Designing an antibody Fv against Pyrococcus abyssi QueD

The target was QueD, a putative 6-carboxy-5,6,7,8-tetrahydropterin synthase from Pyrococcus abyssi.

Target sequence: MKRVVSIKRRIYWTKEFDSSHFLELEYESKCRRLHGHTYRVEVEIEGEPNEHGMIFDFNHLSELIKTLDHKVIVSEKWVRYEEGYVLIEKNDKLLKLPRSEVVVIDKPNVTAEYIAEWISERILENAGENVREIRVRVWEDPRSYAEITLTLKPQGS

Starting Fv, heavy chain (HC) and light chain (LC): VH: QVQLVESGGGVVQPGRSLRLSCTASGFTFSSYRMHWVRQAPAKGLEWVAVISYDGSNKYYADSVKGRFTFSRDNSQDTLYLQLNSLRPEDTAVYYCAKVYYSGEWYFDYWGQGTMVTVSS VL: AIRMTQSPSSFSASTGDRVTITCRASQGISSYVAWYQQKSGKAPKFLIYKASTLQSGVPSRFSGSGSGTDFTLTINSLQSEDFATYYCQQYYSYPLTFGQGTRVEIT

Here is the predicted structure of the unmutated complex.
């Protein structure tokens, strides 16, 4: 320890999930059509071990991503609810899907950036005071990703 | 880490108004659907209202529709509930509550509540 | 509105007992049920969603089951901190509705 100035601890986790979506765009694009991706999510969390010796429980990450897997992801702005169903109306689409097959995110669109934000927010909700930074990358394909980094203020320290 | 703190409760006469507030911290407030739930003294829980993440959509219980107005200020991480034309049956502790996301309407975090008493 | 009927409304129990609380919906609601614990003078505490999935940090002695109209919350070996009022809640459709509550009291 005499040669060590400080210790910085990070964990890394990754998982793929299959989802479909479309974008709300005012210009012509094939991304306006319902289509699918095999997304890859990468999560990095910096902090100190908690009372169990973990910075963050990987099982919570797995459970979170499971909620997105094999689902249609839509914006809250495009939906109405009918008992047991989600009605999706946007652009020239009208879809009625069982509620269990849809993930409604509280974002105005379903871009990789907003999916990454949505994931980072659910991670933050479950982060203890031992966590200092949350980084989320969402890959739509092998060449491109969106990244969100949350830097957390220490509370009471 | 999630905190919700209600305020603005008090004792008022029937027909009067109050404005309740709820301040939020520990999560990205502007990205979450929010609710009010109330509990009359020694009674069960009653859902009151919901507001979308950006405030554009609101829905109310029939018992308060037309009298209560839900709003939010995402720049201040604050919810408001305007209680107009108050009745004795509106006497309750008022909780603000957070859902996990707008597709799942169970309340994973609650505030401590603020008491509203409507009596002559 | 979907009515949620809990039974019993109250009962007495001792530490170590197995406690079962039931909740019946007035129509089919799939598995869209949550359970809450409320201690006197406190806000409700979230326990279970989707009828049977425990929230992180909830002791494993709590379990939930059911689908359709009939749901149960079970506490397997009651602890002193479990004396409280328990509520079920449907989140199948608006308006969201709760059961009237079940008070678990010490014998």
């Amino acid at each position: 320890m005499k040669r060590v100035v400080s210790i910085k601890r990070r964990i890394y986790w990754t998982k793929e999930f299959d989802s479909s979506h479309f974008l709300e765009l005012e210009y012509e694009s094939k991304c306006r059509r319902l289509h699918g991706h095999t997304y890859r999510v990468e999560v990095e969390i910096e902090g100190e071990p908690n009372e169990h010796g973990m910075i963050f429980d990987f099982n919570h990450l797995s459970e979170l991503i499971k909620t997105l897997d094999h689902k249609v992801i839509v914006s809250e702005k495009w939906v109405r609810y009918e008992e047991g169903y989600v009605l999706i109306e946007k652009n020239d689409k009208l879809l009625k899907l069982p509620r269990s097959e849809v993930v409604v995110i509280d974002k105005p669109n379903v871009t990789a950036e907003y999916i990454a934000e949505w994931i980072s927010e659910r991670i933050l909700e479950n982060a203890g005071e031992n966590v200092r930074e949350i980084r989320v990358r969402v890959w739509e394909d092998p060449r491109s990703y969106a990244e969100i980094t949350l830097t957390l203020k220490p509370q009471g320290s | 880490q999630v905190q919700l703190v209600e305020s603005g409760g008090g004792v008022v006469q029937p027909g009067r108004s109050l404005r309740l507030s709820c301040t939020a911290s520990g999560f990205t407030f502007s990205s979450y659907r929010m609710h009010w739930v109330r509990q009359a003294p020694a009674k069960g829980l009653e859902w009151v209202a919901v507001i979308s993440y950006d405030g554009s959509n609101k829905y109310y219980a029939d018992s308060v529709k037309g009298r209560f107005t839900f709003s939010r200020d995402n720049s201040q991480d604050t919810l408001y509930l305007q209680l107009n034309s108050l009745r004795p049956e509106d006497t309750a502790v008022y909780y603000c509550a957070k859902v996990y996301y707008s597709g799942e309407w169970y309340f994973d975090y609650w505030g401590q509540g603020t008491m509203v008493t409507v009596s002559s | 509105a979907i009515r949620m009927t809990q039974s019993p409304s109250s009962f007495s129990a001792s530490t170590g007992d197995r406690v079962t609380i039931t909740c019946r919906a007035s129509q089919g609601i799939s598995s869209y049920v949550a359970w809450y614990q409320q201690k006197s003078g406190k806000a409700p505490k979230f326990l279970i969603y989707k009828a049977s999935t425990l929230q992180s940090g909830v002791p494993s002695r709590f379990s939930g089951s059911g689908s359709g109209t009939d749901f149960t919350l079970t506490i397997n070996s009651l602890q002193s901190e479990d004396f409280a009022t328990y509520y079920c809640q449907q989140y199948y459709s608006y308006p969201l509705t709760f059961g009237q509550g079940t008070r678990v009291e010490i014998t």

The site on the target combined strand residues Tyr81 and Val102 to Ile105 with charged helix and loop residues, including Glu76, Lys77, Arg99, Asp106, Glu121, Arg122 and Glu125. Binder residues are marked HC or LC and numbered sequentially along each chain. All structures and binding effects were computed, and none was measured.

1. The predicted effect of HC V50T was stronger binding. Neither side chain at this CDR-H2 position touched the target steadily. Elsewhere, HC Arg33 gained a backbone hydrogen bond to target Asp106, while HC Tyr101 lost packing against target Val103 and Val104, so the benefit was presumably indirect. This variant became the incumbent, the best design so far and the base for further mutations.

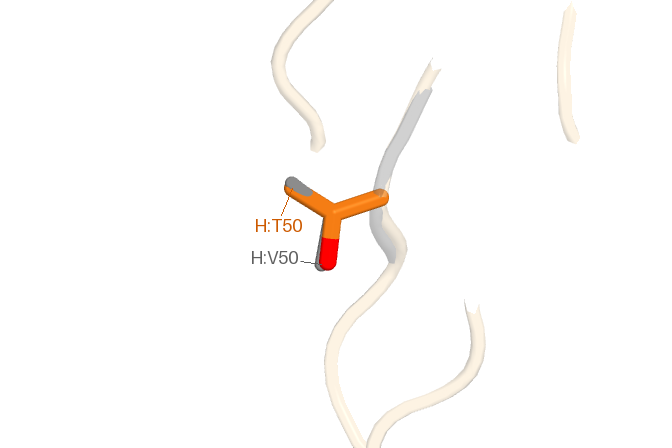
HC V50T, with the old side chain gray and the new orange; target residues, blue in close-ups, were too distant to draw. Here and below, any dashes link polar atoms that lie close in one sampled model; the discussion ignores those that don't recur across predictions.

2. In the mutant with HC Y59Q and G103D, predicted binding was preserved. HC position 59, in CDR-H2, made no steady contact either way. In CDR-H3, HC Asp103 kept glycine's backbone hydrogen bond to target Arg99, lay against Tyr81 and Val104, and bonded to the Val104 backbone. Lost hydrogen bonds to target Asp106 may have offset these gains. The incumbent stayed.

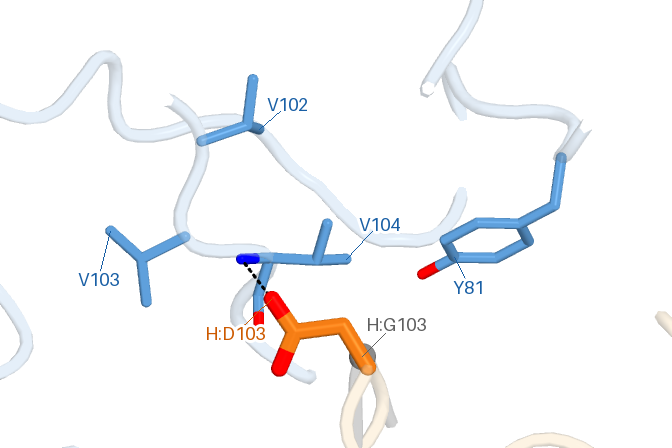
HC G103D beside target Tyr81 and Val102 to Val104.

3. With HC Y53N, predicted affinity fell sharply. The CDR-H2 tyrosine had rested against target Glu76, Lys77, Asp106 and Lys107, whereas asparagine reached only Asp106. The salt bridge from HC Asp54 to target Lys77 also disappeared. The broad ring probably covered the aliphatic parts of these charged residues and steadied its own loop.

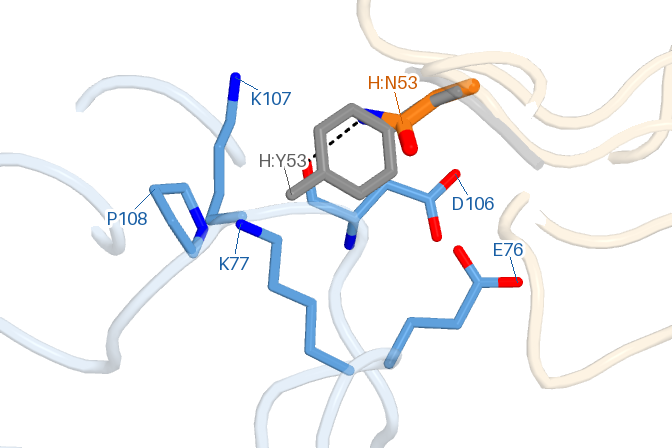
HC Y53N beside target Glu76, Lys77, Asp106 and Lys107.

4. The variant with HC Y59Q and Y106F had slightly lower computed affinity than the incumbent. Neither position engaged the target steadily before or after, and the contacts did not explain the decline.

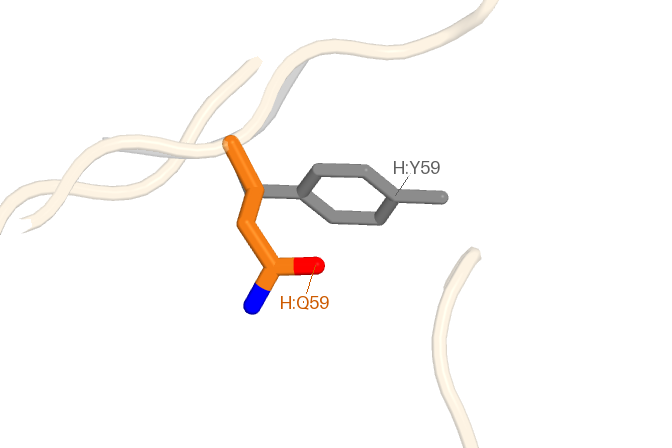
HC Y59Q, with no target residue near enough to draw.

5. Modelled binding under HC T50Y and Y59Q was impaired. HC Tyr50 only grazed target Tyr81, HC Gln59 stayed out of contact, and HC Asp54 lost its salt bridge to target Lys77. A bulky ring in place of threonine may have disturbed CDR-H2, although that mutation was not tested alone.

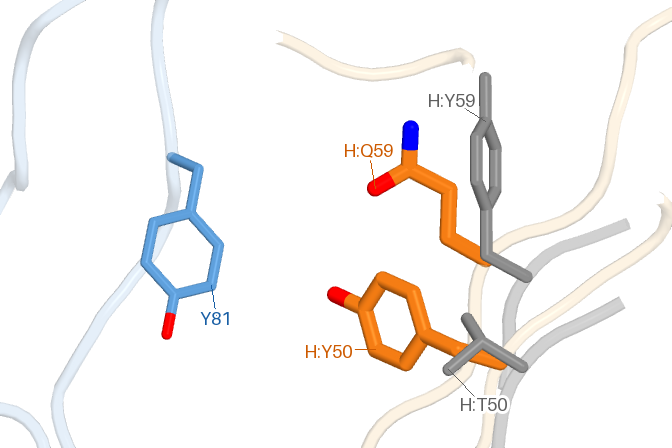
HC T50Y and Y59Q with target Tyr81.

6. The predicted effect of HC Y32F with Y59Q was to leave binding about the same. In CDR-H1, phenylalanine kept the packing against target Glu121 and Arg122 but gave up hydrogen bonds to Glu125 and the Glu121 backbone. This suggested that the hydroxyl was dispensable. Neither mutation was kept.

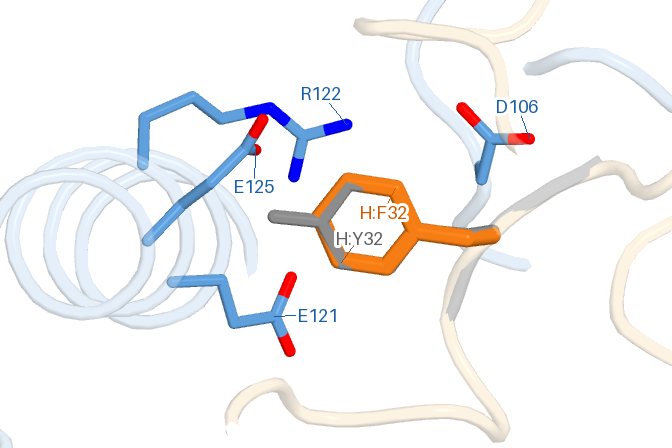
HC Y32F beside target Asp106, Glu121, Arg122 and Glu125.

7. In the mutant with HC Y59Q, V99I and G103N, predicted binding was slightly enhanced. Of the three, only HC Asn103 contacted the target steadily: it retained the backbone bond to Arg99, added packing on Tyr81 and Val104, and hydrogen-bonded to the Val102 backbone. A neutral amide, both donor and acceptor, plausibly suited this strand, but its contribution was not isolated. All three mutations entered the incumbent.

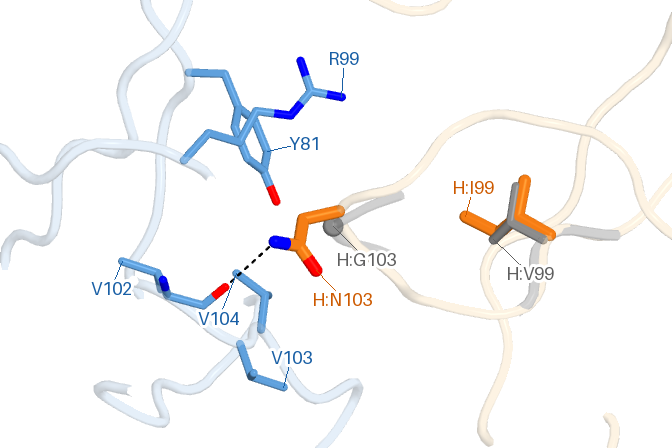
HC G103N and V99I with target Tyr81, Arg99 and Val102 to Val104.

8. With HC N57Y, I99V and N103G, expected affinity fell. Restoring glycine removed the side-chain contacts with target Tyr81, Val102 and Val104, while HC positions 57 and 99 made no steady contact in either form. The lost strand contacts may have mattered, but an indirect cost of HC Tyr57 was also possible.

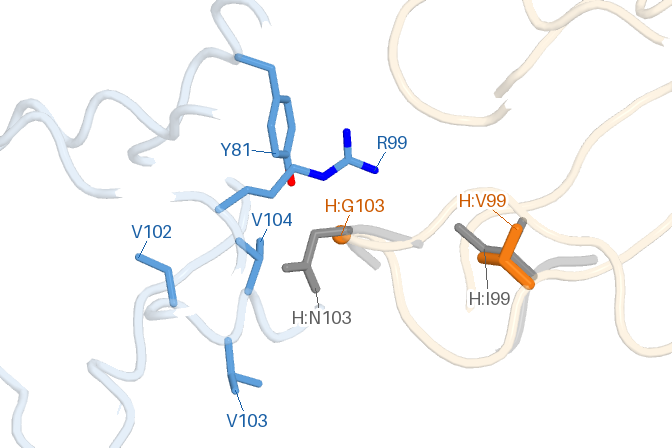
HC N103G and I99V with target Tyr81, Arg99 and Val102 to Val104.

9. Variant HC Y101W had lower predicted affinity than the incumbent. Both rings at this CDR-H3 position lay against target Thr67 and Trp118, so the larger one found no new partner. Neighboring HC Tyr100 lost its hydrogen bond to target Asn126, perhaps because the extra bulk shifted the loop.

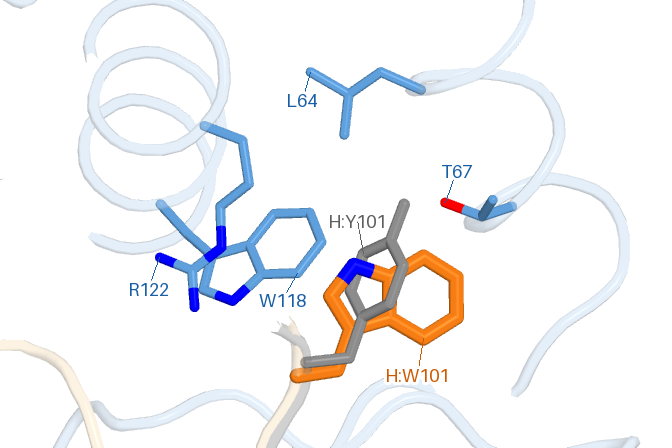
HC Y101W beside target Leu64, Thr67, Trp118 and Arg122.

10. Computed binding under HC I99V, HC N103G and LC Y94W was preserved. HC Gly103 merely brushed target Tyr81, Arg99 and Val104, and neither ring at LC position 94, in CDR-L3, made lasting contact with the target. New contacts from HC Ser102 to target Val104 and Ile105 may have compensated for the missing asparagine. The incumbent stayed.

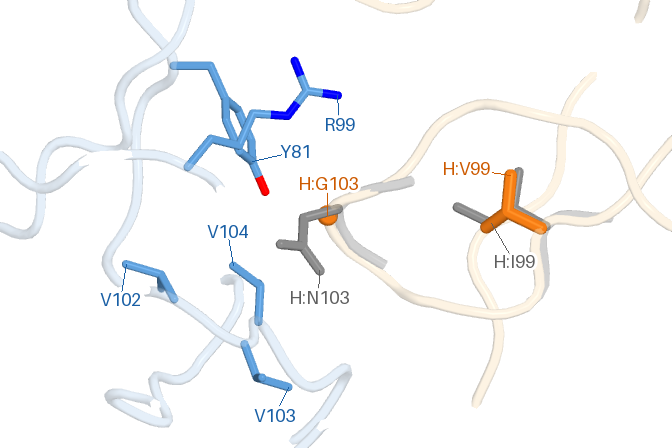
HC N103G and I99V shown with target Tyr81, Arg99 and Val102 to Val104.

11. The expected effect of HC Y100W was little change in binding. Tryptophan kept this CDR-H3 position's contacts with target Arg122 and Glu125 and reached Leu64, but lost the hydrogen bond to Asn126. Added hydrophobic packing apparently balanced the polar loss, and the incumbent stood.

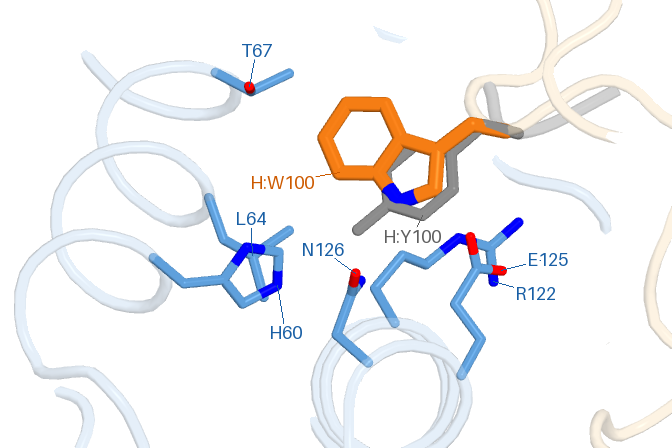
HC Y100W beside target Leu64, Arg122, Glu125 and Asn126.

12. In the mutant with HC I99V, HC N103G and LC Y92F, predicted binding was slightly diminished. The asparagine's strand contacts vanished again. In CDR-L3, LC Phe92 still lay against target Glu83 and Gly84 but lacked the hydrogen bond to the Gly84 backbone. Either loss could have contributed.

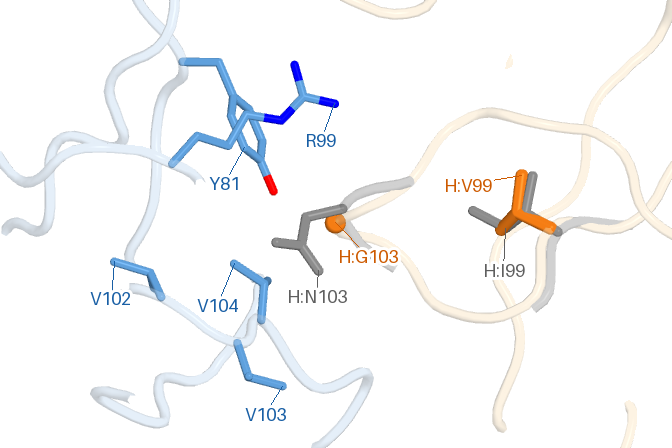
Target Tyr81, Arg99 and Val102 to Val104 with HC N103G and I99V.

13. With HC T28V, G55A and Y100W, modelled affinity rose slightly. HC Val28 touched target Glu121 as threonine had, and HC position 55 remained out of contact. HC Trp100 gave up the bond to target Asn126 but added packing on Leu64 and Thr67 and a hydrogen bond to Glu125. Since Y100W alone had been neutral, the gain probably depended on at least one companion mutation. All three were carried forward.

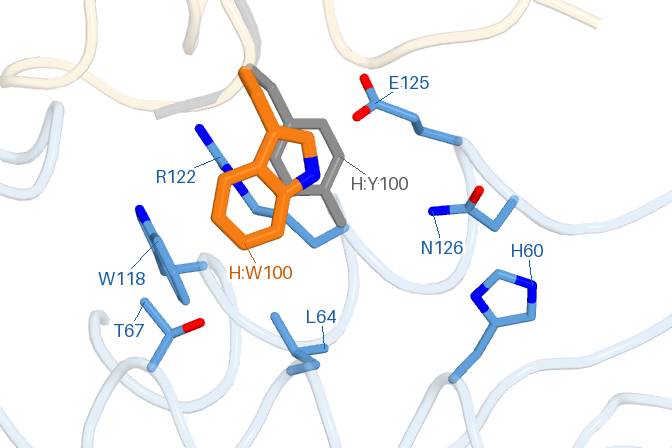
HC Y100W beside target Leu64, Thr67, Arg122 and Glu125.

14. Variant HC W105S had lower computed affinity than the incumbent. The CDR-H3 tryptophan had leaned on target Tyr81 and Arg99, while serine held neither. A large aromatic face suits both a tyrosine ring and an arginine side chain, and serine was probably too small to substitute.

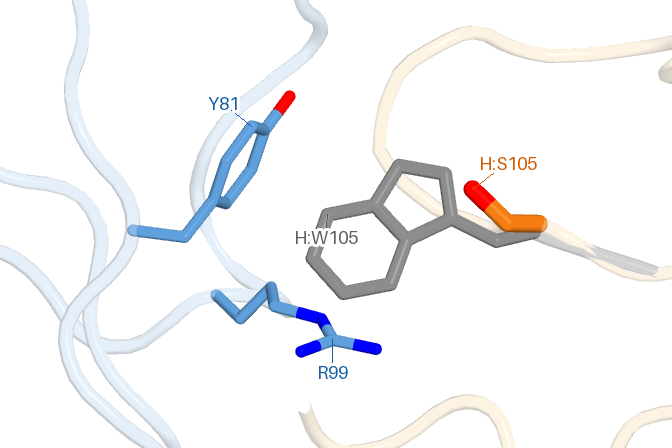
HC W105S beside target Tyr81 and Arg99.

The best design was variant 13, carrying HC T28V, V50T, G55A, Y59Q, V99I, Y100W and G103N. It was predicted to bind far better than the starting Fv, with a confidently modelled interface.

Final sequence: VH: QVQLVESGGGVVQPGRSLRLSCTASGFVFSSYRMHWVRQAPAKGLEWVATISYDASNKQYADSVKGRFTFSRDNSQDTLYLQLNSLRPEDTAVYYCAKIWYSNEWYFDYWGQGTMVTVSS VL: AIRMTQSPSSFSASTGDRVTITCRASQGISSYVAWYQQKSGKAPKFLIYKASTLQSGVPSRFSGSGSGTDFTLTINSLQSEDFATYYCQQYYSYPLTFGQGTRVEIT

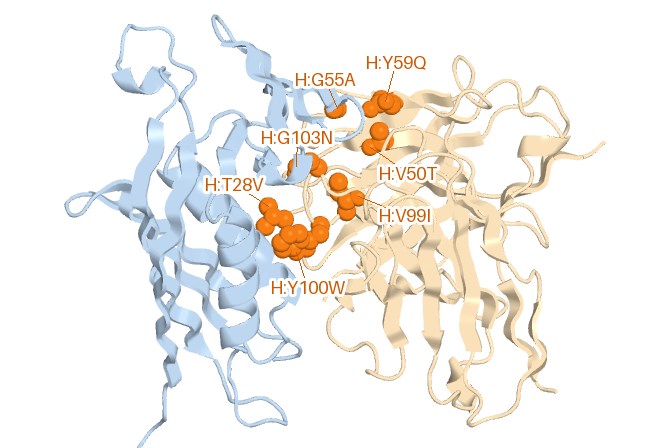
The final complex, with the target pale blue, the binder pale orange and side chains differing from the start as orange spheres.

Overall, the predictions favored an interface carried by aromatic side chains: HC Tyr53 over the charged patch around target Lys77 and Asp106, HC Trp105 against target Tyr81 and Arg99, and HC Tyr101 beside target Thr67 and Trp118. Around these, HC Arg33, Asp54 and Lys98 formed salt bridges with target Glu76, Lys77 and Glu125, respectively, though none was varied. HC position 32 accepted tyrosine or phenylalanine, and HC position 100 tyrosine or tryptophan.

The clearest predicted gain came from a small polar threonine at HC position 50, outside direct contact, while HC Asn103 along the target strand was favored modestly and only in combination. The predictions argued against shrinking HC Tyr53 or Trp105, against enlarging HC Tyr101 and, less certainly, against tyrosine at HC positions 50 or 57.